Biochemist: The target is a ubiquitin-like domain-containing protein from an unclassified Buttiauxella, possibly just one domain of it.

Target sequence: MQINFVDENDSEFSLDVESADTILNVKSRIADNTGVSIDRIRLVYNGKVLDEGLTLGVYNIADGATINIV

Starting nanobody: QVQLVESGGGLAKPGGSLRLSCVATGTLFDILFMGWYRQAPGKDRELVAEIDLFGKTYYADSVKGRFTISRDDAKNAVYLQMSDLKSEDTAVYYCNIITLVERGGRYGSADYWGQGTRVTVSS

The two are predicted to dock like this:
């Protein structure tokens, strides 16, 4: 599934991910894509900061969703 | 509307200990990070330690093994236990929090800073 990411500067990009991917896996791919340290990446969806030990599926994040990088 | 109150600074001898405390008050949303920065005279402010909302910690190399950060979410407080103090630790220590904010259906962050508490380590 394709998920959109937007940072505080309105820069956008997308990743192809699976519902079984962990938030940590997603952060790692964002770090590779942007050069930002994985320790500095925080993901927010529906007003909640995503726990890196959980999966996209646990948060019910589906195809076409937008996740904020803060 | 958010205020940070630091305490626990003061004078210590080399090898001594101090415990810094910071309590956040006001209208608070999710606190993403709580942390401590320090600024020595004539130097830039540097990150000392931080802890996120899930308990993950970061320490500057210069303080690893000597300082311990912790947070108490019931009190919106962050603590820095400082042990084996060295003269190089002399600085003004600032509490920092980063909160989640919403602006027009979007999410970002906002920084809040304390006024600082002085730590002096001298023989």
């Amino acid at each position: 599934m394709q998920i959109n990411f937007v940072d505080e500067n309105d820069s956008e990009f997308s990743l192809d991910v699976e519902s079984a991917d962990t938030i940590l896996n997603v952060k790692s791919r964002i770090a590779d894509n942007t050069g930002v340290s994985i320790d500095r990446i925080r993901l927010v969806y529906n007003g909640k900061v995503l726990d890196e030990g959980l999966t996209l599926g646990v948060y019910n994040i589906a195809d076409g969703a937008t996740i904020n990088i803060v | 509307q958010v205020q940070l109150v630091e305490s626990g600074g003061g004078l210590a001898k080399p090898g001594g200990s101090l415990r810094l405390s910071c309590v956040a008050t006001g209208t608070l949303f999710d606190i993403l990070f709580m942390g401590w920065y320090r600024q020595a005279p004539g130097k830039d402010r540097e990150l000392v330690a931080e802890i996120d909302l899930f308990g993950k910690t970061y320490y500057a190399d210069s303080v690893k093994g000597r300082f311990t950060i912790s947070r108490d979410d019931a009190k919106n407080a962050v603590y820095l236990q400082m042990s084996d103090l060295k003269s190089e630790d002399t600085a003004v220590y600032y509490c920092n929090i980063i909160t989640l904010v919403e602006r027009g259906g979007r999410y970002g962050s906002a920084d809040y800073w304390g006024q600082g508490t002085r730590v002096t380590v001298s023989s």

How does this design sit?

Structural biologist: With each chain numbered sequentially, rather than by antibody convention, the binder's L32 in CDR1 and L53 and F54 in CDR2 gather around target V49. Binder F33 rests on target R42, while binder K56 forms salt bridges with target D39 and E52. From CDR3, L100 and Y107 cover target V44, R106 pairs with target D10, and S109 hydrogen-bonds to target E8. Every structure and binding effect here comes from computation, not experiment.

Biochemist: What do L32F and F33D in CDR1 do together?

Structural biologist: Predicted binding is essentially unchanged, so the starting sequence remains the working design. The larger F32 keeps target V49 and also reaches R42 and V70. D33 trades aromatic packing against target R42 for a salt bridge, while binder K56 loses its bridge to target E52. These gains and losses may cancel.

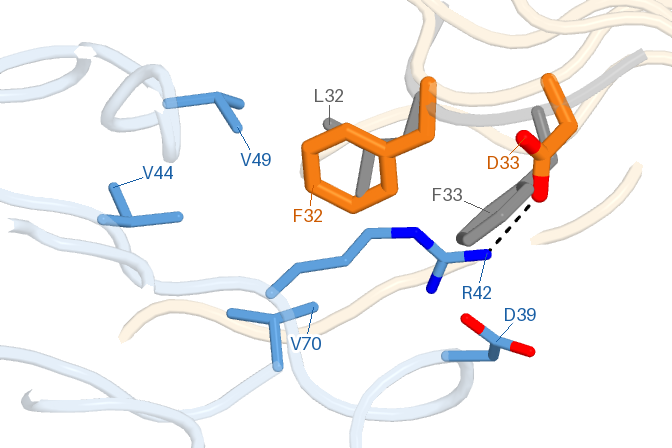
L32F and F33D near target R42, V49 and V70, with old side chains gray, new ones orange and target residues blue. Each close-up shows one of several predicted models, with close polar atoms joined by dashes; the text goes by what most predictions agree on, which may be fewer bonds.

Biochemist: How about L32K with S109A in CDR3?

Structural biologist: This mutant scores above the start and becomes the working design. K32 still lies against target V49, as lysine's long hydrocarbon stem allows. A109 lacks serine's hydroxyl but hydrogen-bonds to target E8 through its backbone. Binder L47, K56 and Y58 gain packing against target R40, E52 and D39, respectively. This comparison cannot separate the two replacements.

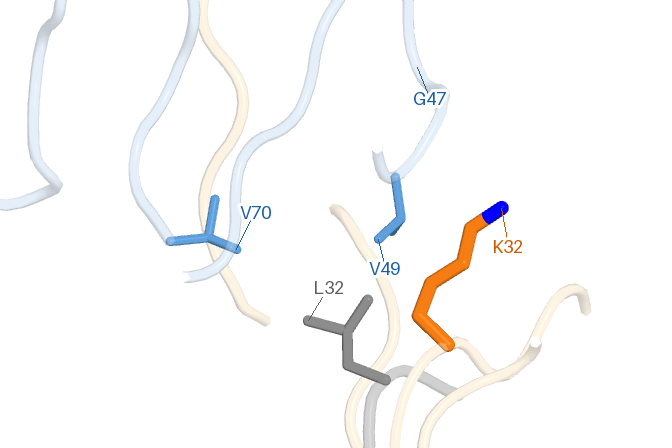
L32K with target G47, V49 and V70.

Biochemist: And F33Q with K56H in CDR2?

Structural biologist: Predicted affinity decreases sharply. F33 was lying against target R42 and V49, and K56 was paired with target E52. Glutamine gives up the ring, and histidine is shorter than lysine and mostly neutral. Either could matter, but the mutant cannot be placed reliably, so its contacts are unknown.

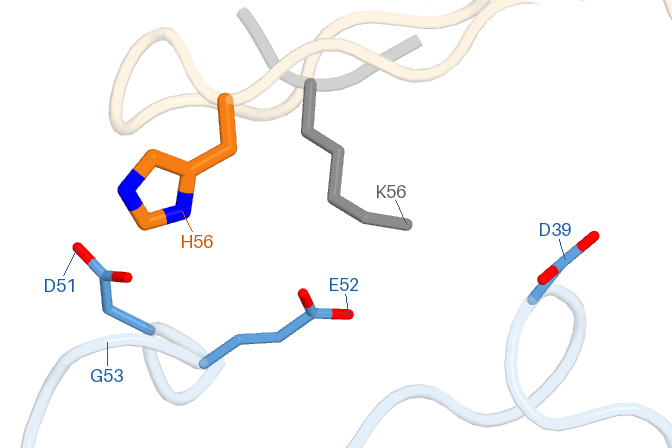
K56H with target D39, D51 and E52.

Biochemist: What does F33W do?

Structural biologist: It is predicted to strengthen binding greatly, and it is carried forward. Tryptophan keeps the contacts with target R42 and V49 and extends to V70. Its broader ring probably covers this patch of valines and arginine stem more fully, outweighing the lost contact between binder L47 and target R40.

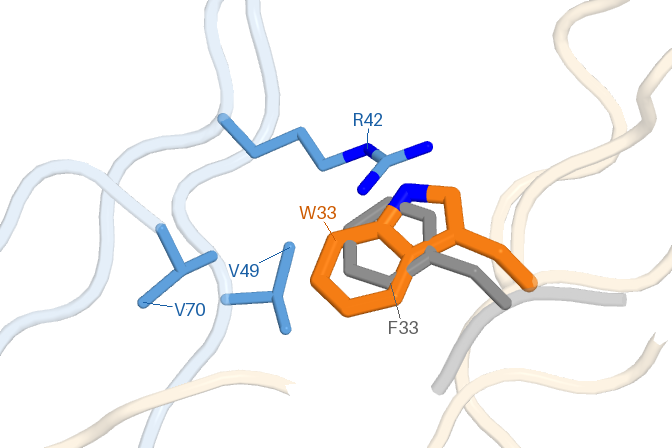
F33W with target R42, V49 and V70.

Biochemist: What about F54R in CDR2?

Structural biologist: That scores far below the working design. The phenylalanine spans target V49, L50 and D51, whereas the mutant has no dependable modelled position. Arginine might seem a partner for D51, but a flat hydrophobic ring apparently suits this loop better.

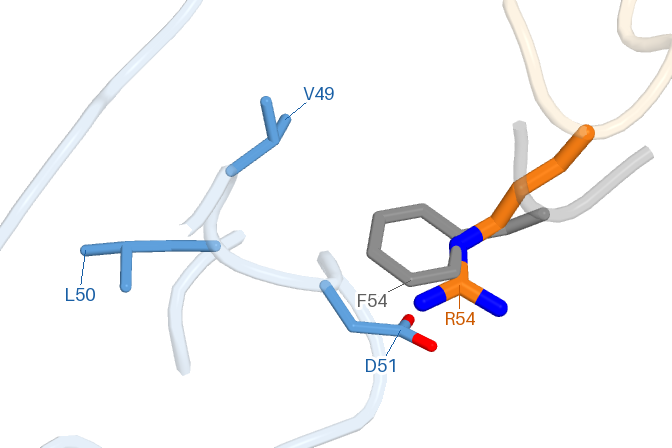
F54R with target V49, L50 and D51.

Biochemist: And K32L, restoring the original residue?

Structural biologist: Predicted binding is greatly reduced, so K32 stays. Leucine keeps target V49 and adds R42, and binder K56 gains a bridge to target D39. However, binder W33 loses target V49 and V70, and binder E50 loses its bridge to R42. The branched leucine may disturb neighbours that a flexible lysine accommodates.

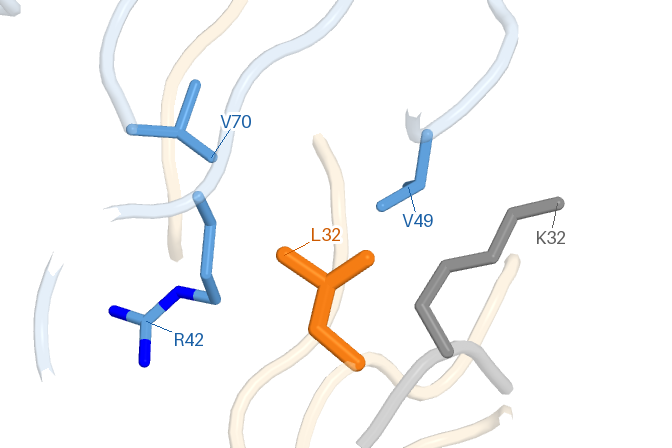
K32L with target R42, V49 and V70.

Biochemist: How does K32W fare with Y107W in CDR3?

Structural biologist: The pair is expected to hurt badly. K32 was touching target V49, while Y107 lay across target V44, N46, G47 and N68, with a backbone hydrogen bond to N68. Two bulky rings may not fit, but no trustworthy arrangement emerges to show whether one or both are responsible.

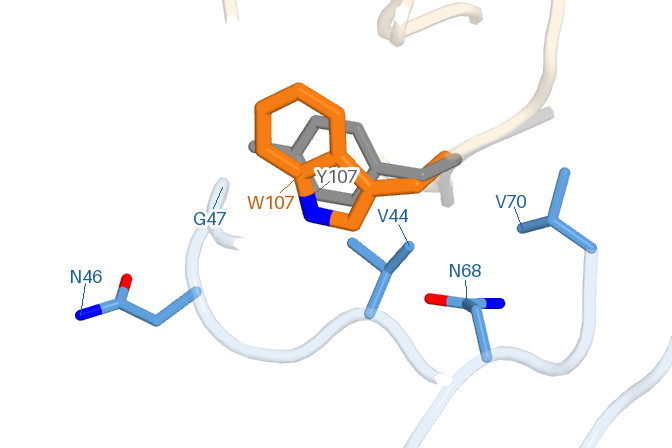
Y107W with target V44, N46, G47 and N68.

Biochemist: What happens with L53G and Y58E, both in CDR2?

Structural biologist: Predicted affinity falls steeply. L53 was contacting target V49, and Y58 target D39. Glycine removes a hydrophobic side chain, and glutamate could bring negative charge beside that aspartate. Both explanations are inferences, since the mutant's placement is uncertain.

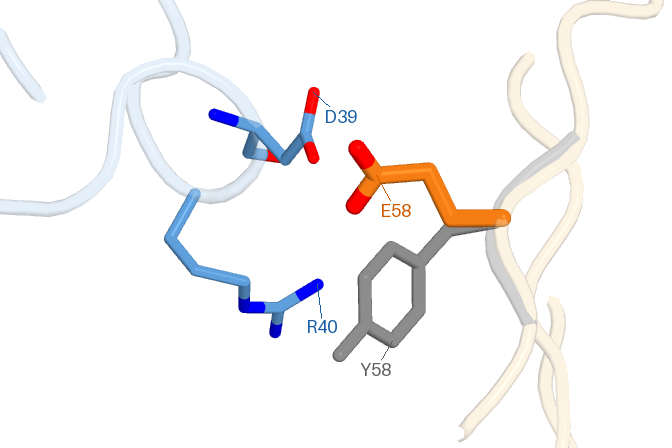
Y58E laid onto the working design's pose, with target D39 and R40.

Biochemist: And L100M in CDR3?

Structural biologist: It is predicted to weaken binding severely. Leucine sits against target V44 and V70. Methionine is also hydrophobic, so leucine's branched shape may be what matters, although there is no reliable mutant structure to confirm that.

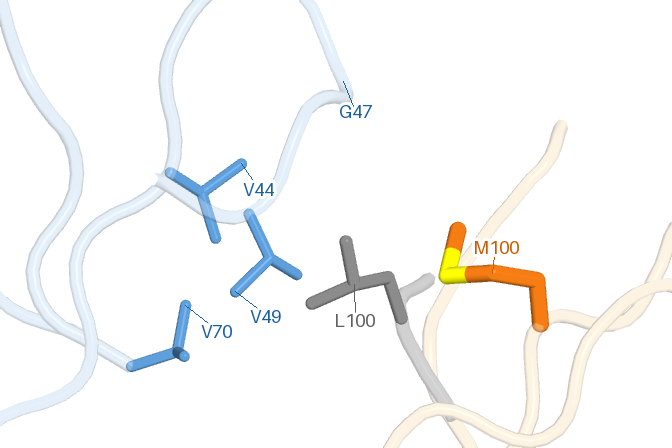
L100M laid onto the working design's pose, with target V44, V49 and V70.

Biochemist: What about I98S and G108W in the same loop?

Structural biologist: Predicted binding is improved, and both join the working design. Position 98 only grazes target R42 before and after. G108 hardly reached target E8 and V70, whereas W108 rests against E8. Binder L47 regains target R40, and binder R106 adds a hydrogen bond to target D7's backbone. The added ring surface is a plausible contributor, but neither replacement is tested alone.

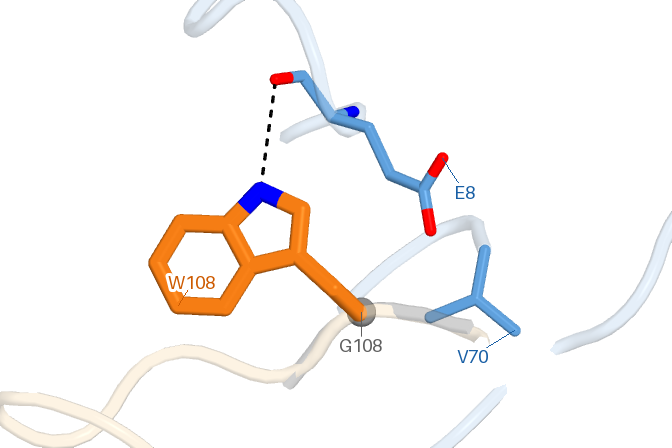
G108W with target E8 and V70.

Biochemist: How does R106W in CDR3 compare?

Structural biologist: It scores far below the working design. Arginine touches target V6, bonds to D7's backbone and pairs with D10; tryptophan instead meets target T66 and N68. Binder L100 loses target V70, and binder Y107 loses its bond to target G47 and its packing with N68. New contacts from binder K56 to target D39 and binder W108 to target D7 apparently cannot compensate.

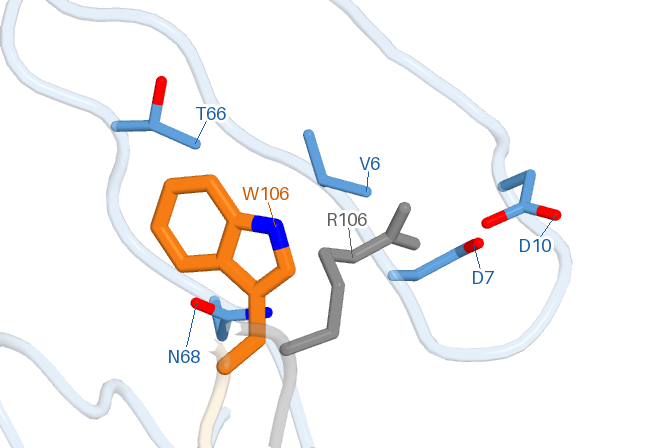
R106W with target V6, D7, D10, T66 and N68.

Biochemist: And R106K together with Y107L?

Structural biologist: Predicted affinity decreases greatly. Lysine keeps the charge but lacks the forked head of arginine, which engages target D7 and D10. Leucine lacks the ring and hydroxyl of tyrosine, which covers target V44 and N68 and bonds to G47's backbone. With the mutant's position unresolved, either loss could be responsible.

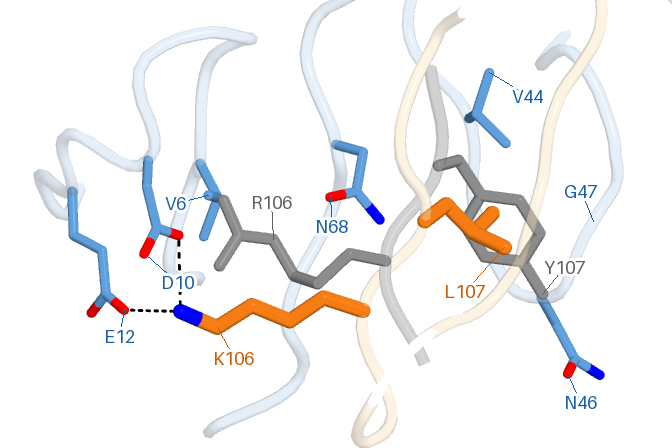
Y107L and R106K with target V6, D10, V44, G47 and N68.

Biochemist: What does L53I do in CDR2?

Structural biologist: It scores about level with the working design, which keeps L53. Isoleucine only brushes target V49, where leucine makes fuller contact, suggesting that close packing at this position is not essential.

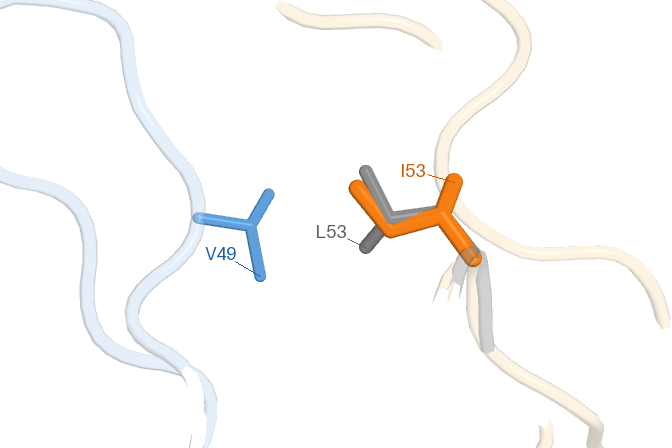
L53I with target V49.

Biochemist: How about Y58V in that loop?

Structural biologist: This replacement is expected to help, and it is kept. Valine preserves the contact with target D39, and the binder's framework residue Y37 gains a hydrogen bond to target R40. The smaller side chain may let that face settle closer.

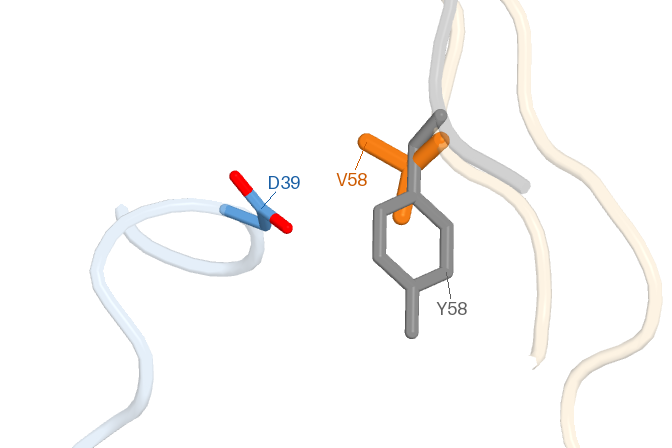
Y58V with target D39.

Biochemist: What happens with R106L?

Structural biologist: Predicted binding is reduced. Leucine touches target N68 in place of V6, D7 and D10. Binder L100 and Y107 lose the same contacts as with R106W, though Y107 gains target N46 and binder W108 gains target D7. Both mutants suggest that arginine's polar contacts help position CDR3.

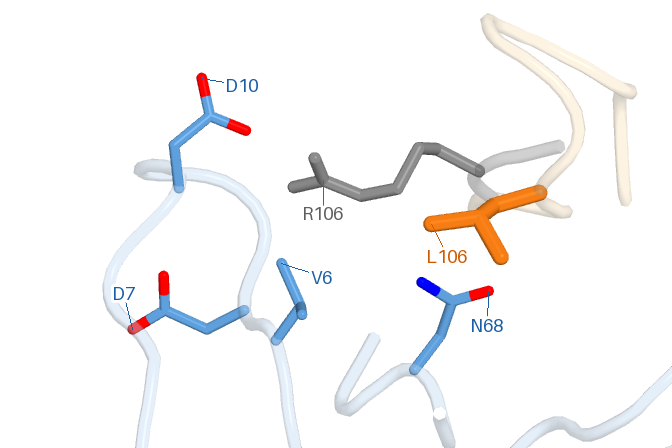
R106L with target V6, D7, D10 and N68.

Biochemist: And A109E in CDR3?

Structural biologist: It is predicted to weaken binding greatly. The backbone bond to target E8 survives, and salt bridges form from E109 to target R42 and from binder K56 to target D39. But the new carboxylate sits near the negative E8. Binder Y37 and E50 also lose their bonds to target R40, and K56 its bond to D39's backbone. Repulsion and rearrangement probably outweigh the new bridges.

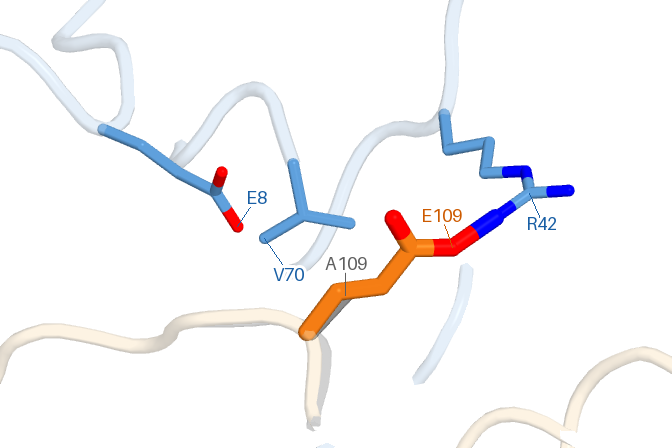
A109E with target E8, R42 and V70.

Biochemist: What about F54E with R106I?

Structural biologist: This mutant scores far below the working design. Glutamate replaces the ring covering target V49, L50 and D51, and might repel D51. Isoleucine cannot reproduce arginine's polar bonds to target D7 and D10. No credible arrangement is predicted, so the contacts cannot settle the cause.

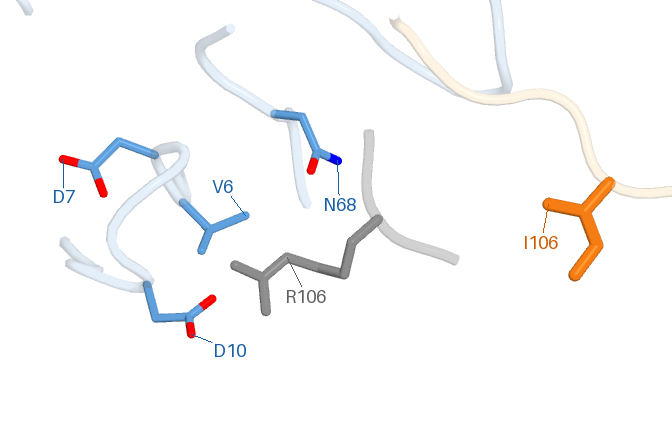
R106I laid onto the working design's pose, with target V6, D7, D10 and N68.

Biochemist: Which design comes out best overall?

Structural biologist: The one carrying L32K, F33W, Y58V, I98S, G108W and S109A. Its predicted binding is far stronger than the start's, and its interface is modelled with confidence.

Final sequence: QVQLVESGGGLAKPGGSLRLSCVATGTLFDIKWMGWYRQAPGKDRELVAEIDLFGKTVYADSVKGRFTISRDDAKNAVYLQMSDLKSEDTAVYYCNISTLVERGGRYWAADYWGQGTRVTVSS

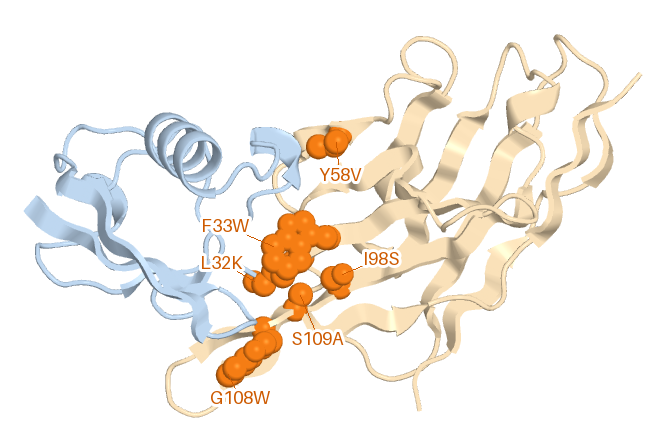
The final complex, with the target pale blue, the binder pale orange and side chains that differ from the start as orange spheres.

Biochemist: So what does this target want from a binder?

Structural biologist: The predictions favor well-fitted hydrophobic cover over target V44, V49 and V70. On the binder, that means a broad tryptophan at 33, phenylalanine at 54, a branched leucine at 100 and, beside W33, lysine over leucine at 32. Position 53 accepts leucine or isoleucine. Binder Y107 also looks important, though it is only changed in pairs.

Around that patch, they favor complementary charges: binder R106 with target D10, binder E50 with target R40 and R42, and binder K56 with target E52, with the most direct evidence for R106. A compact valine suits binder position 58, a small neutral residue suits 109, and S98 and W108 are favored together.

They argue against arginine at 54, hydrophobic replacements at 106 and an acid at 109, beside target E8. Even a conservative replacement such as L100M can be costly, and a new contact is not expected to help when it displaces those its neighbours already make.